# Fitting a minibinder to a ubiquitin-like domain

The surface this binder covers is a sheet face of leucine, isoleucine and methionine side chains, bordered by lysines, arginines and a short acidic helix. It belongs to a ubiquitin-like domain-containing protein from Panagrolaimus sp. JU765.

Target sequence: MSIQIHVMLAGEPLQINIAEDFEAETNQNDFCAADFICKTVGDLRNVVHENSKYDGHNMKLIYKGKMLGMDPVESLQKYGFKTGDRLMGLGKPKTELIEDVGLRELR

Starting minibinder, 82 residues: GSEYLPFRYKSPDAYLEFEPDEDGKAYAAFWAKSDEDDERLRRVFERKGLKVDDDVAEISEELYMAMKKAYEEGKMDEFLNQ

The two are predicted to dock like this:
Amino acid sequence: MSIQIHVMLAGEPLQINIAEDFEAETNQNDFCAADFICKTVGDLRNVVHENSKYDGHNMKLIYKGKMLGMDPVESLQKYGFKTGDRLMGLGKPKTELIEDVGLRELR
Amino acid sequence: GSEYLPFRYKSPDAYLEFEPDEDGKAYAAFWAKSDEDDERLRRVFERKGLKVDDDVAEISEELYMAMKKAYEEGKMDEFLNQ
């Protein structure tokens, strides 16, 4: 069983699965948004990255006025997500990181 | 209406994104080319009365609409340099 939230990406929702039982083992090979169950900030960022045109690794992610950190092993458990919640994602399209303004990576 | 769509602005020094949220709120985020440009943009936002946390500021719906209008009119550089 998982908690389903929506990451809002330029007005378009991406449904993400968050672990409800953080102790349960999962056998997860791909960062497919439909199947992957996220336990850490890194998990969530990887799913966003692989399932959108945006750079999920450097994205600013905001939940109820609180910024998610950049530490990939930080647990998502502490944020208290509930099914139906929105997580705001502000980030550059991957192509714009490389081509449009000379930026090499987001901070 | 439907004027609450997000928008993005590119300048020589930075990339900016503006996203509406619920409850009369919106967010502005920026990614500057250098640390100096980052500090400059932070101060620009702070002069407008905004609290900037990790290059993100919560903005009112009113300010979001003013910035969107500036963007649509090609006047974002003027807005950001005031």

All structures and effects here come from computation, not experiment. Each round makes substitutions in the binder's parent sequence, the best design so far, and is judged against it.

## The strands over target L90

How does E17->Y compare with the parent sequence in affinity? It is predicted to fall short. Binder E17, on strand 2, rests against target L90 and hydrogen-bonds to the backbone of G91. The tyrosine variant cannot be placed reliably, perhaps because the ring is too bulky so near the target's main chain.

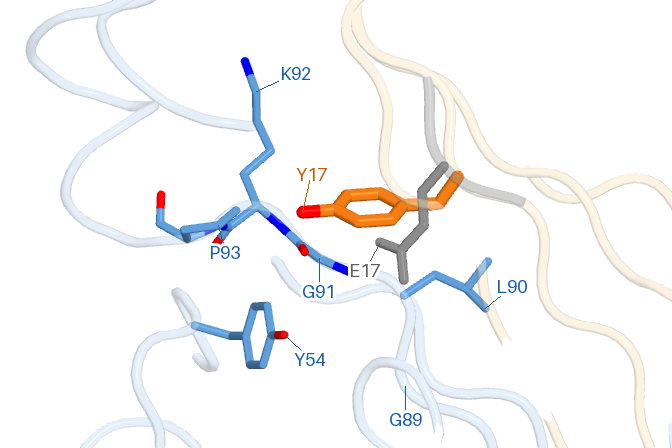
E17->Y overlaid on the parent's pose near target L90 and G91, with the old side chain gray, the new one orange and target residues blue. Each close-up shows one of several predicted models, with close polar atoms joined by dashes; the text counts only contacts that most of the models share.

Does E19->D/W31->F/L50->V improve affinity? Yes, predicted affinity improves, and this becomes the parent sequence. On strand 3, binder F31 keeps the tryptophan's contacts with target K60, L90, G91 and K92, so a smaller ring seems sufficient. Binder D19 still meets target M88 and L90 but loses a hydrogen bond to the A10 backbone, while position 50 has no lasting contact in either form.

Elsewhere, binder D54 gains a salt bridge to target K60, binder A29 leaves that lysine, and binder R8 loses its hold on target Y54. No one substitution can be given the credit.

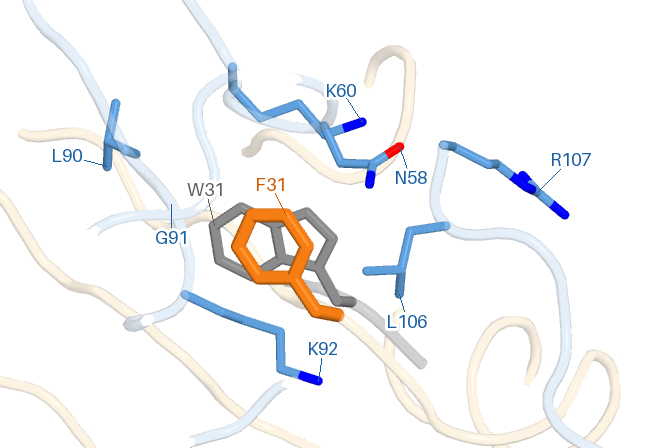
W31->F among target K60, L90, G91 and K92.

What is the likely effect of E17->I? A large loss in predicted binding. Isoleucine cannot make glutamate's hydrogen bond to target G91, and no dependable binding mode emerges. Although it is hydrophobic like target L90, its branched shape may crowd this spot.

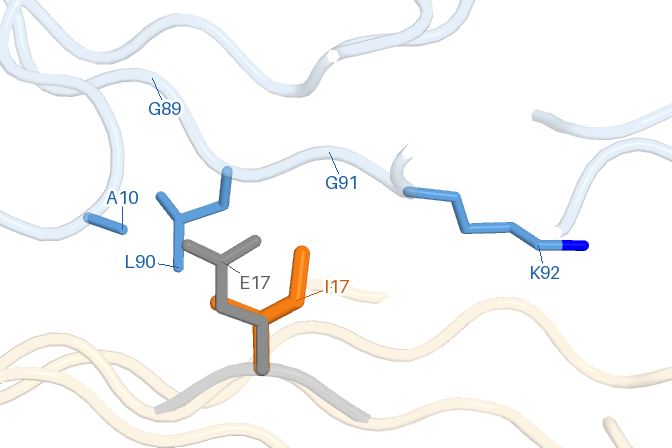
E17->I overlaid on the parent's pose beside target G89, L90 and G91.

Is Y27->W expected to enhance or reduce affinity? It is expected to enhance it, and it is carried forward. Binder Y27, on strand 3, lies against target I62 and L90. Tryptophan keeps both and reaches G65, suggesting that the broader ring covers this nonpolar patch better. Binder D21 also gains a salt bridge to target R86, while binder D19 slips off target M88.

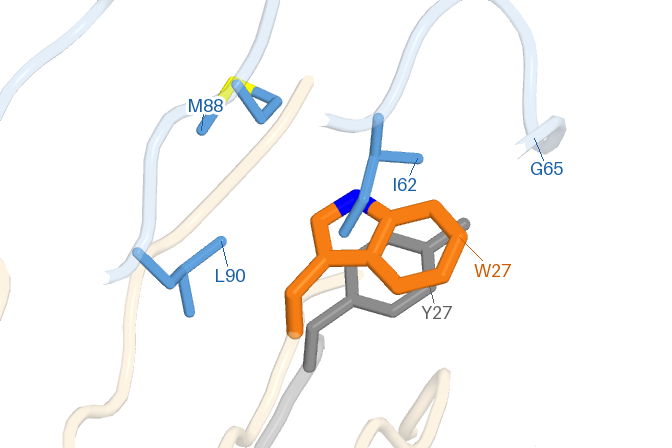
Y27->W with target I62, G65, M88 and L90.

## The charged rim and its neighbours

Is K10->M/E17->L/A28->M better, worse or a tie? Far worse, by prediction, with no trustworthy placement. Binder K10, on strand 1, forms salt bridges with target E96 and E99, which methionine cannot replace. Leucine puts another bulky hydrophobe at position 17, and binder A28, which only grazes target L90, grows considerably. Lost charge pairing and crowding could both contribute.

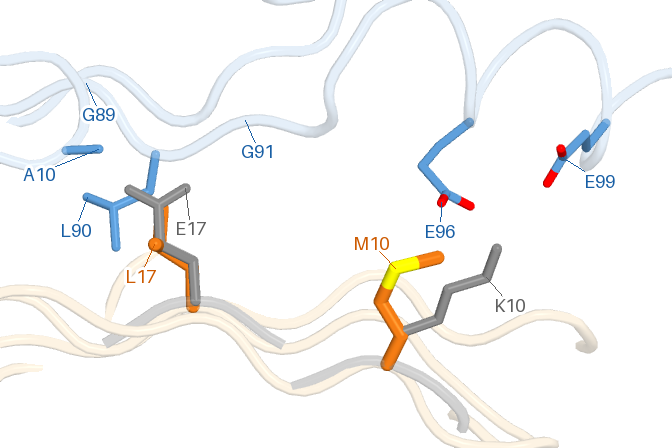
E17->L and K10->M overlaid on the parent's pose near target L90, G91, E96 and E99.

How does R8->K/Y15->F/E22->I compare with the parent sequence? Its predicted affinity falls far short, and its position on the target is uncertain. In the parent, binder R8 brushes target A10 and Y54, binder Y15 lies against target K92, P93 and E96, and binder E22 forms a salt bridge with target R86. Isoleucine offers that arginine no polar partner, but the two conservative substitutions may also matter.

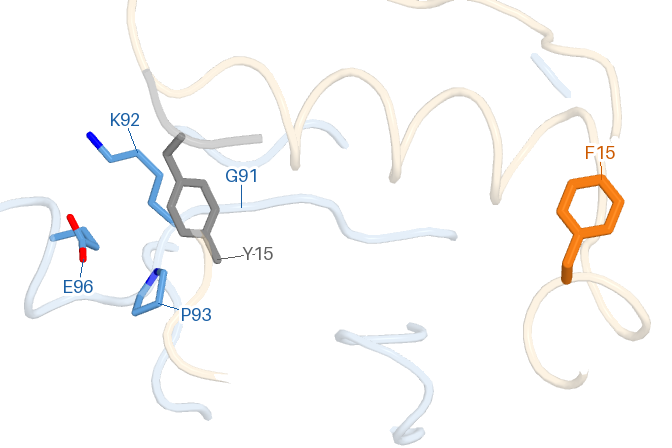
Y15->F overlaid on the parent's pose beside target K92, P93 and E96.

Does D19->N/K33->F/D53->W improve affinity? No, predicted affinity drops sharply, and no convincing complex forms. Binder D19 touches target L90. In the loops, binder K33 skims target D100 and R104, and binder D53 skims target M67. Removing these charges and adding large rings at the margin may suit the surface poorly, though the effects cannot be separated.

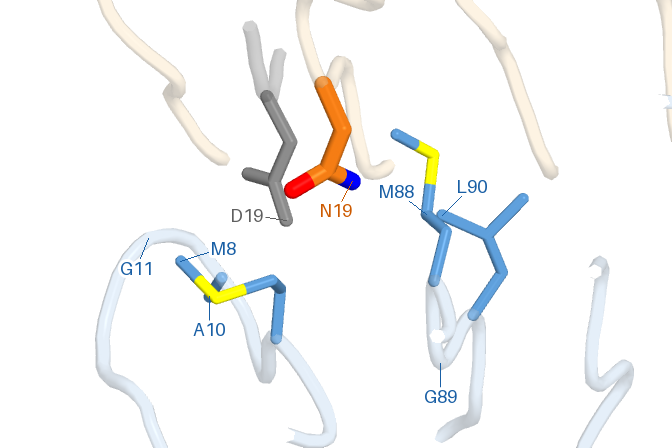
D19->N with target A10, M88 and L90.

What is the likely effect of D38->K? A large loss in modelled binding, with no reliable placement. Binder D38, in helix 1, has no persistent target contact, so the contacts do not explain this. One possibility is that the new positive charge repels the target's basic residues from a distance.

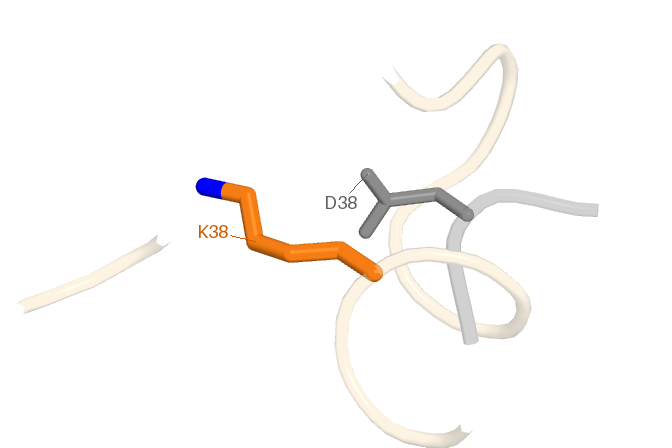
D38->K, with no target residue near enough to be drawn.

Is P20->V/E22->Q expected to enhance or reduce affinity? It is expected to enhance it, and both substitutions join the parent sequence. Binder Q22 stays against target R86, trading the salt bridge for a hydrogen bond to its backbone. Binder P20 only brushes target R86 and M88, and valine brushes just M88, but valine generally suits a strand better than proline.

Either change might outweigh the lost salt bridge between binder D21 and target R86. Binder D19 also moves from target L90 to M88, and binder P6 leaves target G11.

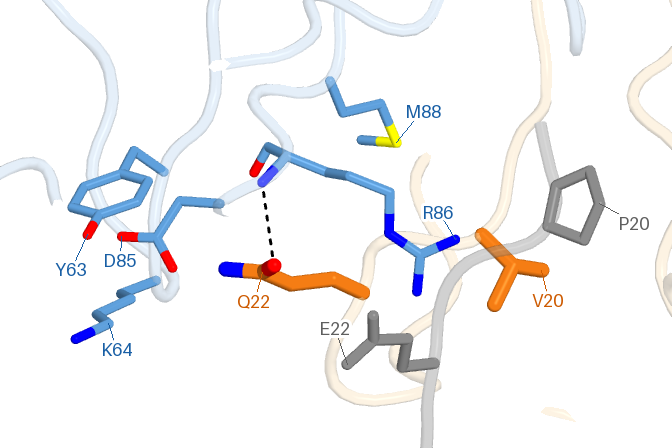
E22->Q and P20->V near target R86 and M88.

## The sheet face around target K60 and M88

Is F31->Y/V56->W better, worse or a tie? It is computed to be far worse. Binder Y31 keeps target K60 and K92 and hydrogen-bonds to the L90 backbone, but loses the ring's packing against L90 and G91. Binder W56, on strand 4, meets target K60 and M67 as valine does.

Binder D54 loses both its bonds to target K60, and binder D53 leaves target M67. The added bulk may disturb this corner, and new salt bridges from binder D38 and D55 to target R107 and K60 do not compensate.

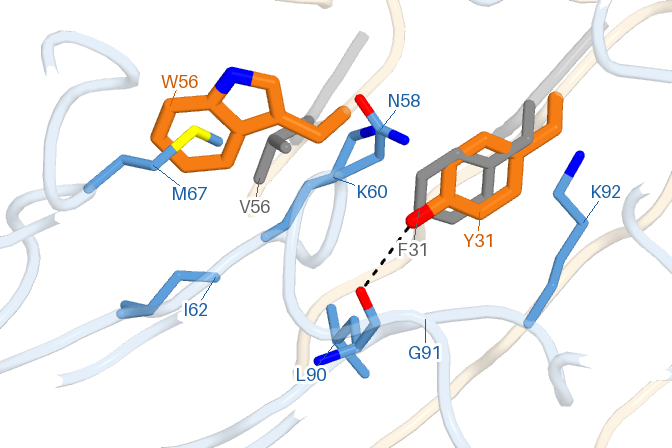
F31->Y and V56->W around target K60, M67 and L90.

How does D19->E/A29->E/F31->Q compare with the parent sequence? It is predicted to fall far short, and it docks differently. Binder position 19 leaves target M88 for a hydrogen bond to the G65 backbone. Binder Q31 hydrogen-bonds to the target G91 backbone but loses K60 and K92. Where binder A29 touches only target L90, glutamate lies against I62, M88 and L90. Putting charge on that greasy patch while removing an aromatic ring is plausibly costly.

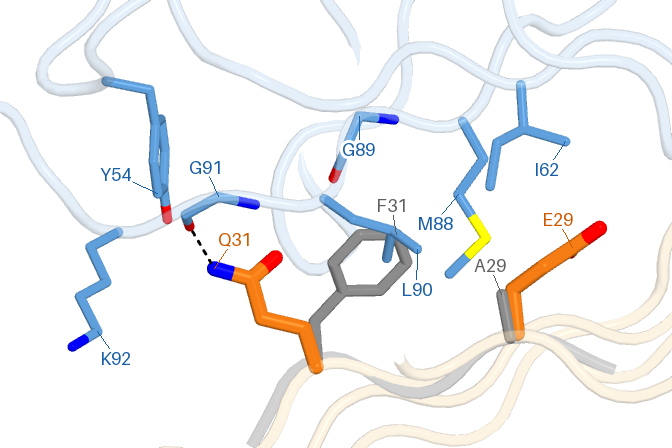
F31->Q and A29->E near target I62, M88, L90 and G91, with the old binder overlaid on the new pose.

Does D21->E/D54->Q improve affinity? No, predicted affinity is steady, and the parent sequence stays. Binder E21 keeps target M88, adds I62 and hydrogen-bonds to the backbones of K64 and G65. Binder Q54 retains its backbone hydrogen bond to target K60, loses the salt bridge, and takes over from binder D53 against target M67. Binder D38 and D55 both pair with target R107. The gains and losses may cancel.

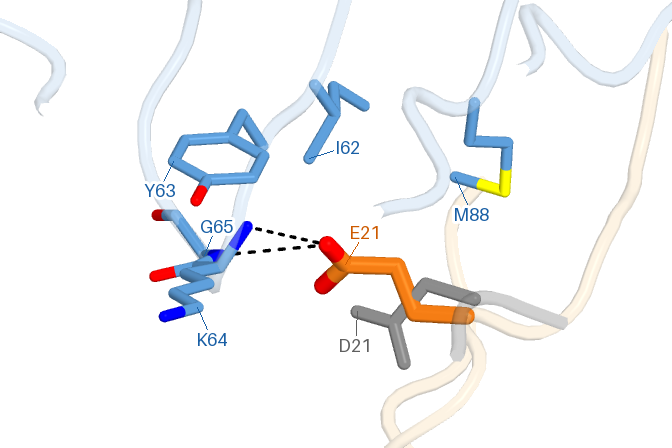
D21->E beside target I62, K64, G65 and M88.

What is the likely effect of D21->E alone? No real change is predicted, and it is not kept. Either acid rests against target M88, so the extra length seems to offer little. The additional hydrogen bonds of the previous round do not appear.

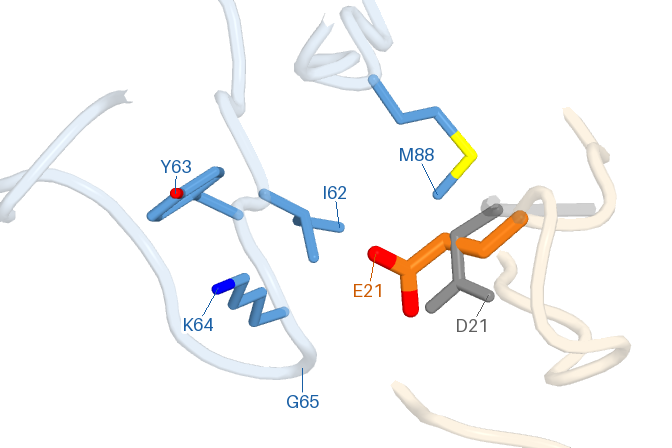
D21->E as a single substitution near target I62 and M88.

## From target A10 across to the flanking loops

Is R8->L/E17->Q expected to enhance or reduce affinity? It is expected to reduce it. Binder Q17 preserves glutamate's contacts with target L90 and G91, while position 8 exchanges glancing contact with target A10 and Y54 for packing against P93. Binder K10 loses its salt bridges to target E96 and E99, an indirect change that may account for the decline.

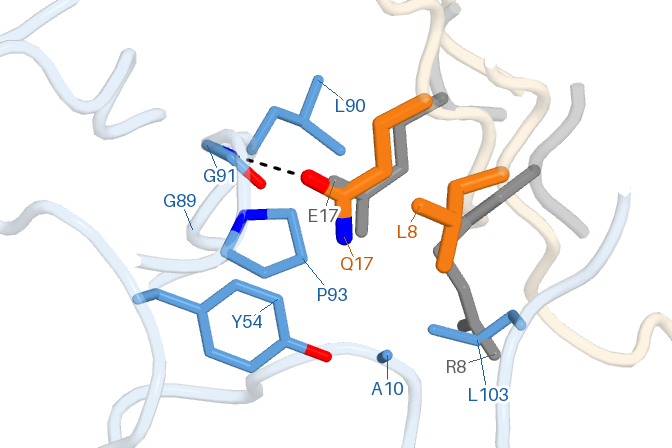
E17->Q and R8->L with target A10, L90, G91 and P93.

Is P6->A/V56->L better, worse or a tie? The prediction is worse. Binder A6 still touches target A10, and binder L56 adds target I62 to K60 and M67, while binder D53 loses target M67. The contacts give no clear cause, though a looser loop without proline or crowding at position 56 could contribute.

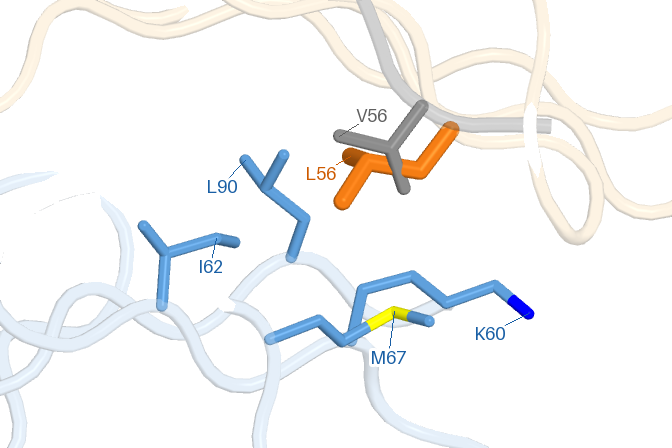
V56->L beside target K60, I62 and M67.

How does E17->A/D55->N compare with the parent sequence? It is predicted to outperform it and takes its place. Binder A17 still touches target L90 but gives up the hydrogen bond to G91, so that bond is dispensable here. Binder position 55, previously without a lasting contact, now grazes target R104 and R107.

Target R104 gains a hydrogen bond with the backbone of binder A32 and a salt bridge with binder D38, and binder R8 settles against target A10. A small residue at 17 may let the binder seat better, although the asparagine could equally contribute.

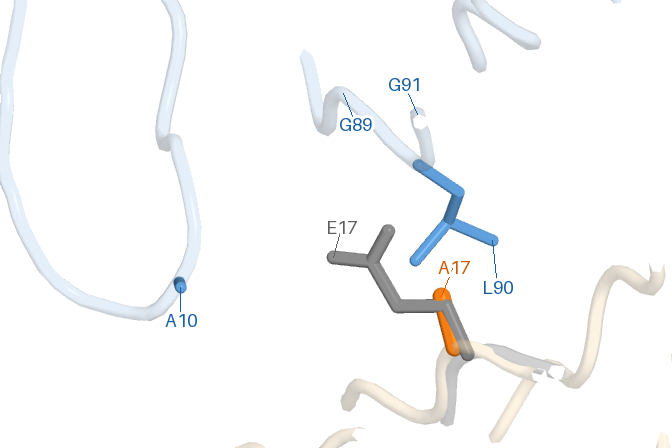
E17->A near target A10, G89, L90 and G91.

Does R8->F/D21->P improve affinity? No, predicted affinity drops steeply, and the binder shifts. Binder R8 touches target A10, whereas phenylalanine spreads over M8, L9, A10 and M88. Binder position 21 moves from target M88 to K64. Binder P6, K10 and Q22 lose, respectively, packing with target A10, packing with E96 and the hydrogen bond to R86. The ring may pull the binder out of register, or proline may distort strand 2.

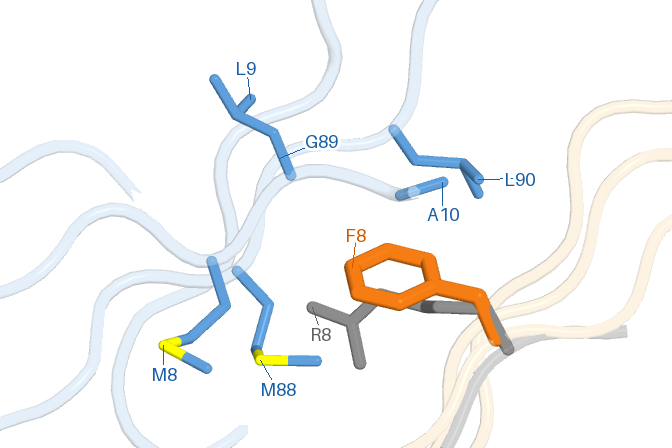
R8->F near target M8, L9, A10 and M88, with the old binder overlaid on the new pose.

## The whole interface

The best design carries E17->A/E19->D/P20->V/E22->Q/Y27->W/W31->F/L50->V/D55->N. It is predicted to bind far better than the start, and its interface is modelled with confidence.

Final sequence: GSEYLPFRYKSPDAYLAFDVDQDGKAWAAFFAKSDEDDERLRRVFERKGVKVDDNVAEISEELYMAMKKAYEEGKMDEFLNQ

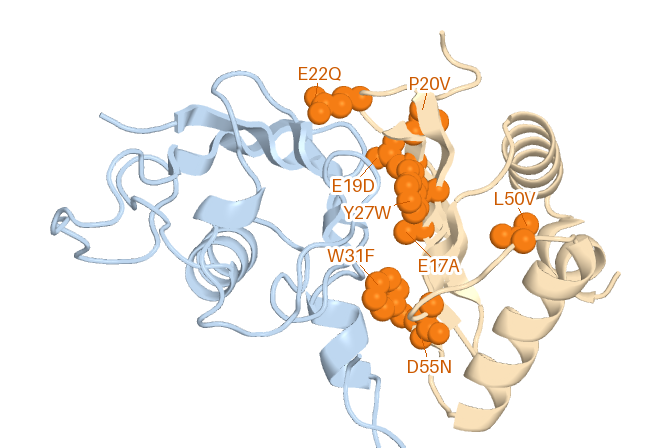
The final complex, with the target pale blue, the binder pale orange and side chains that differ from the start as orange spheres.

The predictions favor a nonpolar centre, with binder W27 over target I62, G65 and M88, and binder F31 against target K60 and L90 to K92. Small side chains at binder positions 17 and 29 sit against target L90, and binder V56 meets target K60 and M67. Binder D19 and D21 flank target M88, with glutamate serving about as well at 21, and binder Y15 covers target K92 and P93.

Around that centre, they favor matched charges and backbone hydrogen bonds. Binder K10 pairs with target E96 and E99, binder D54 with target K60, and binder Q22 with the target R86 backbone. Binder D35 and D38 both pair with target R104, and D38 also with target R107.

The predictions argue most directly against bulky tyrosine or isoleucine at binder position 17 and lysine at 38. With less certainty, because these substitutions come in groups, they also discourage larger residues at 56, polar replacements at 29 and 31, proline at 21 and loss of the positive charge at 10.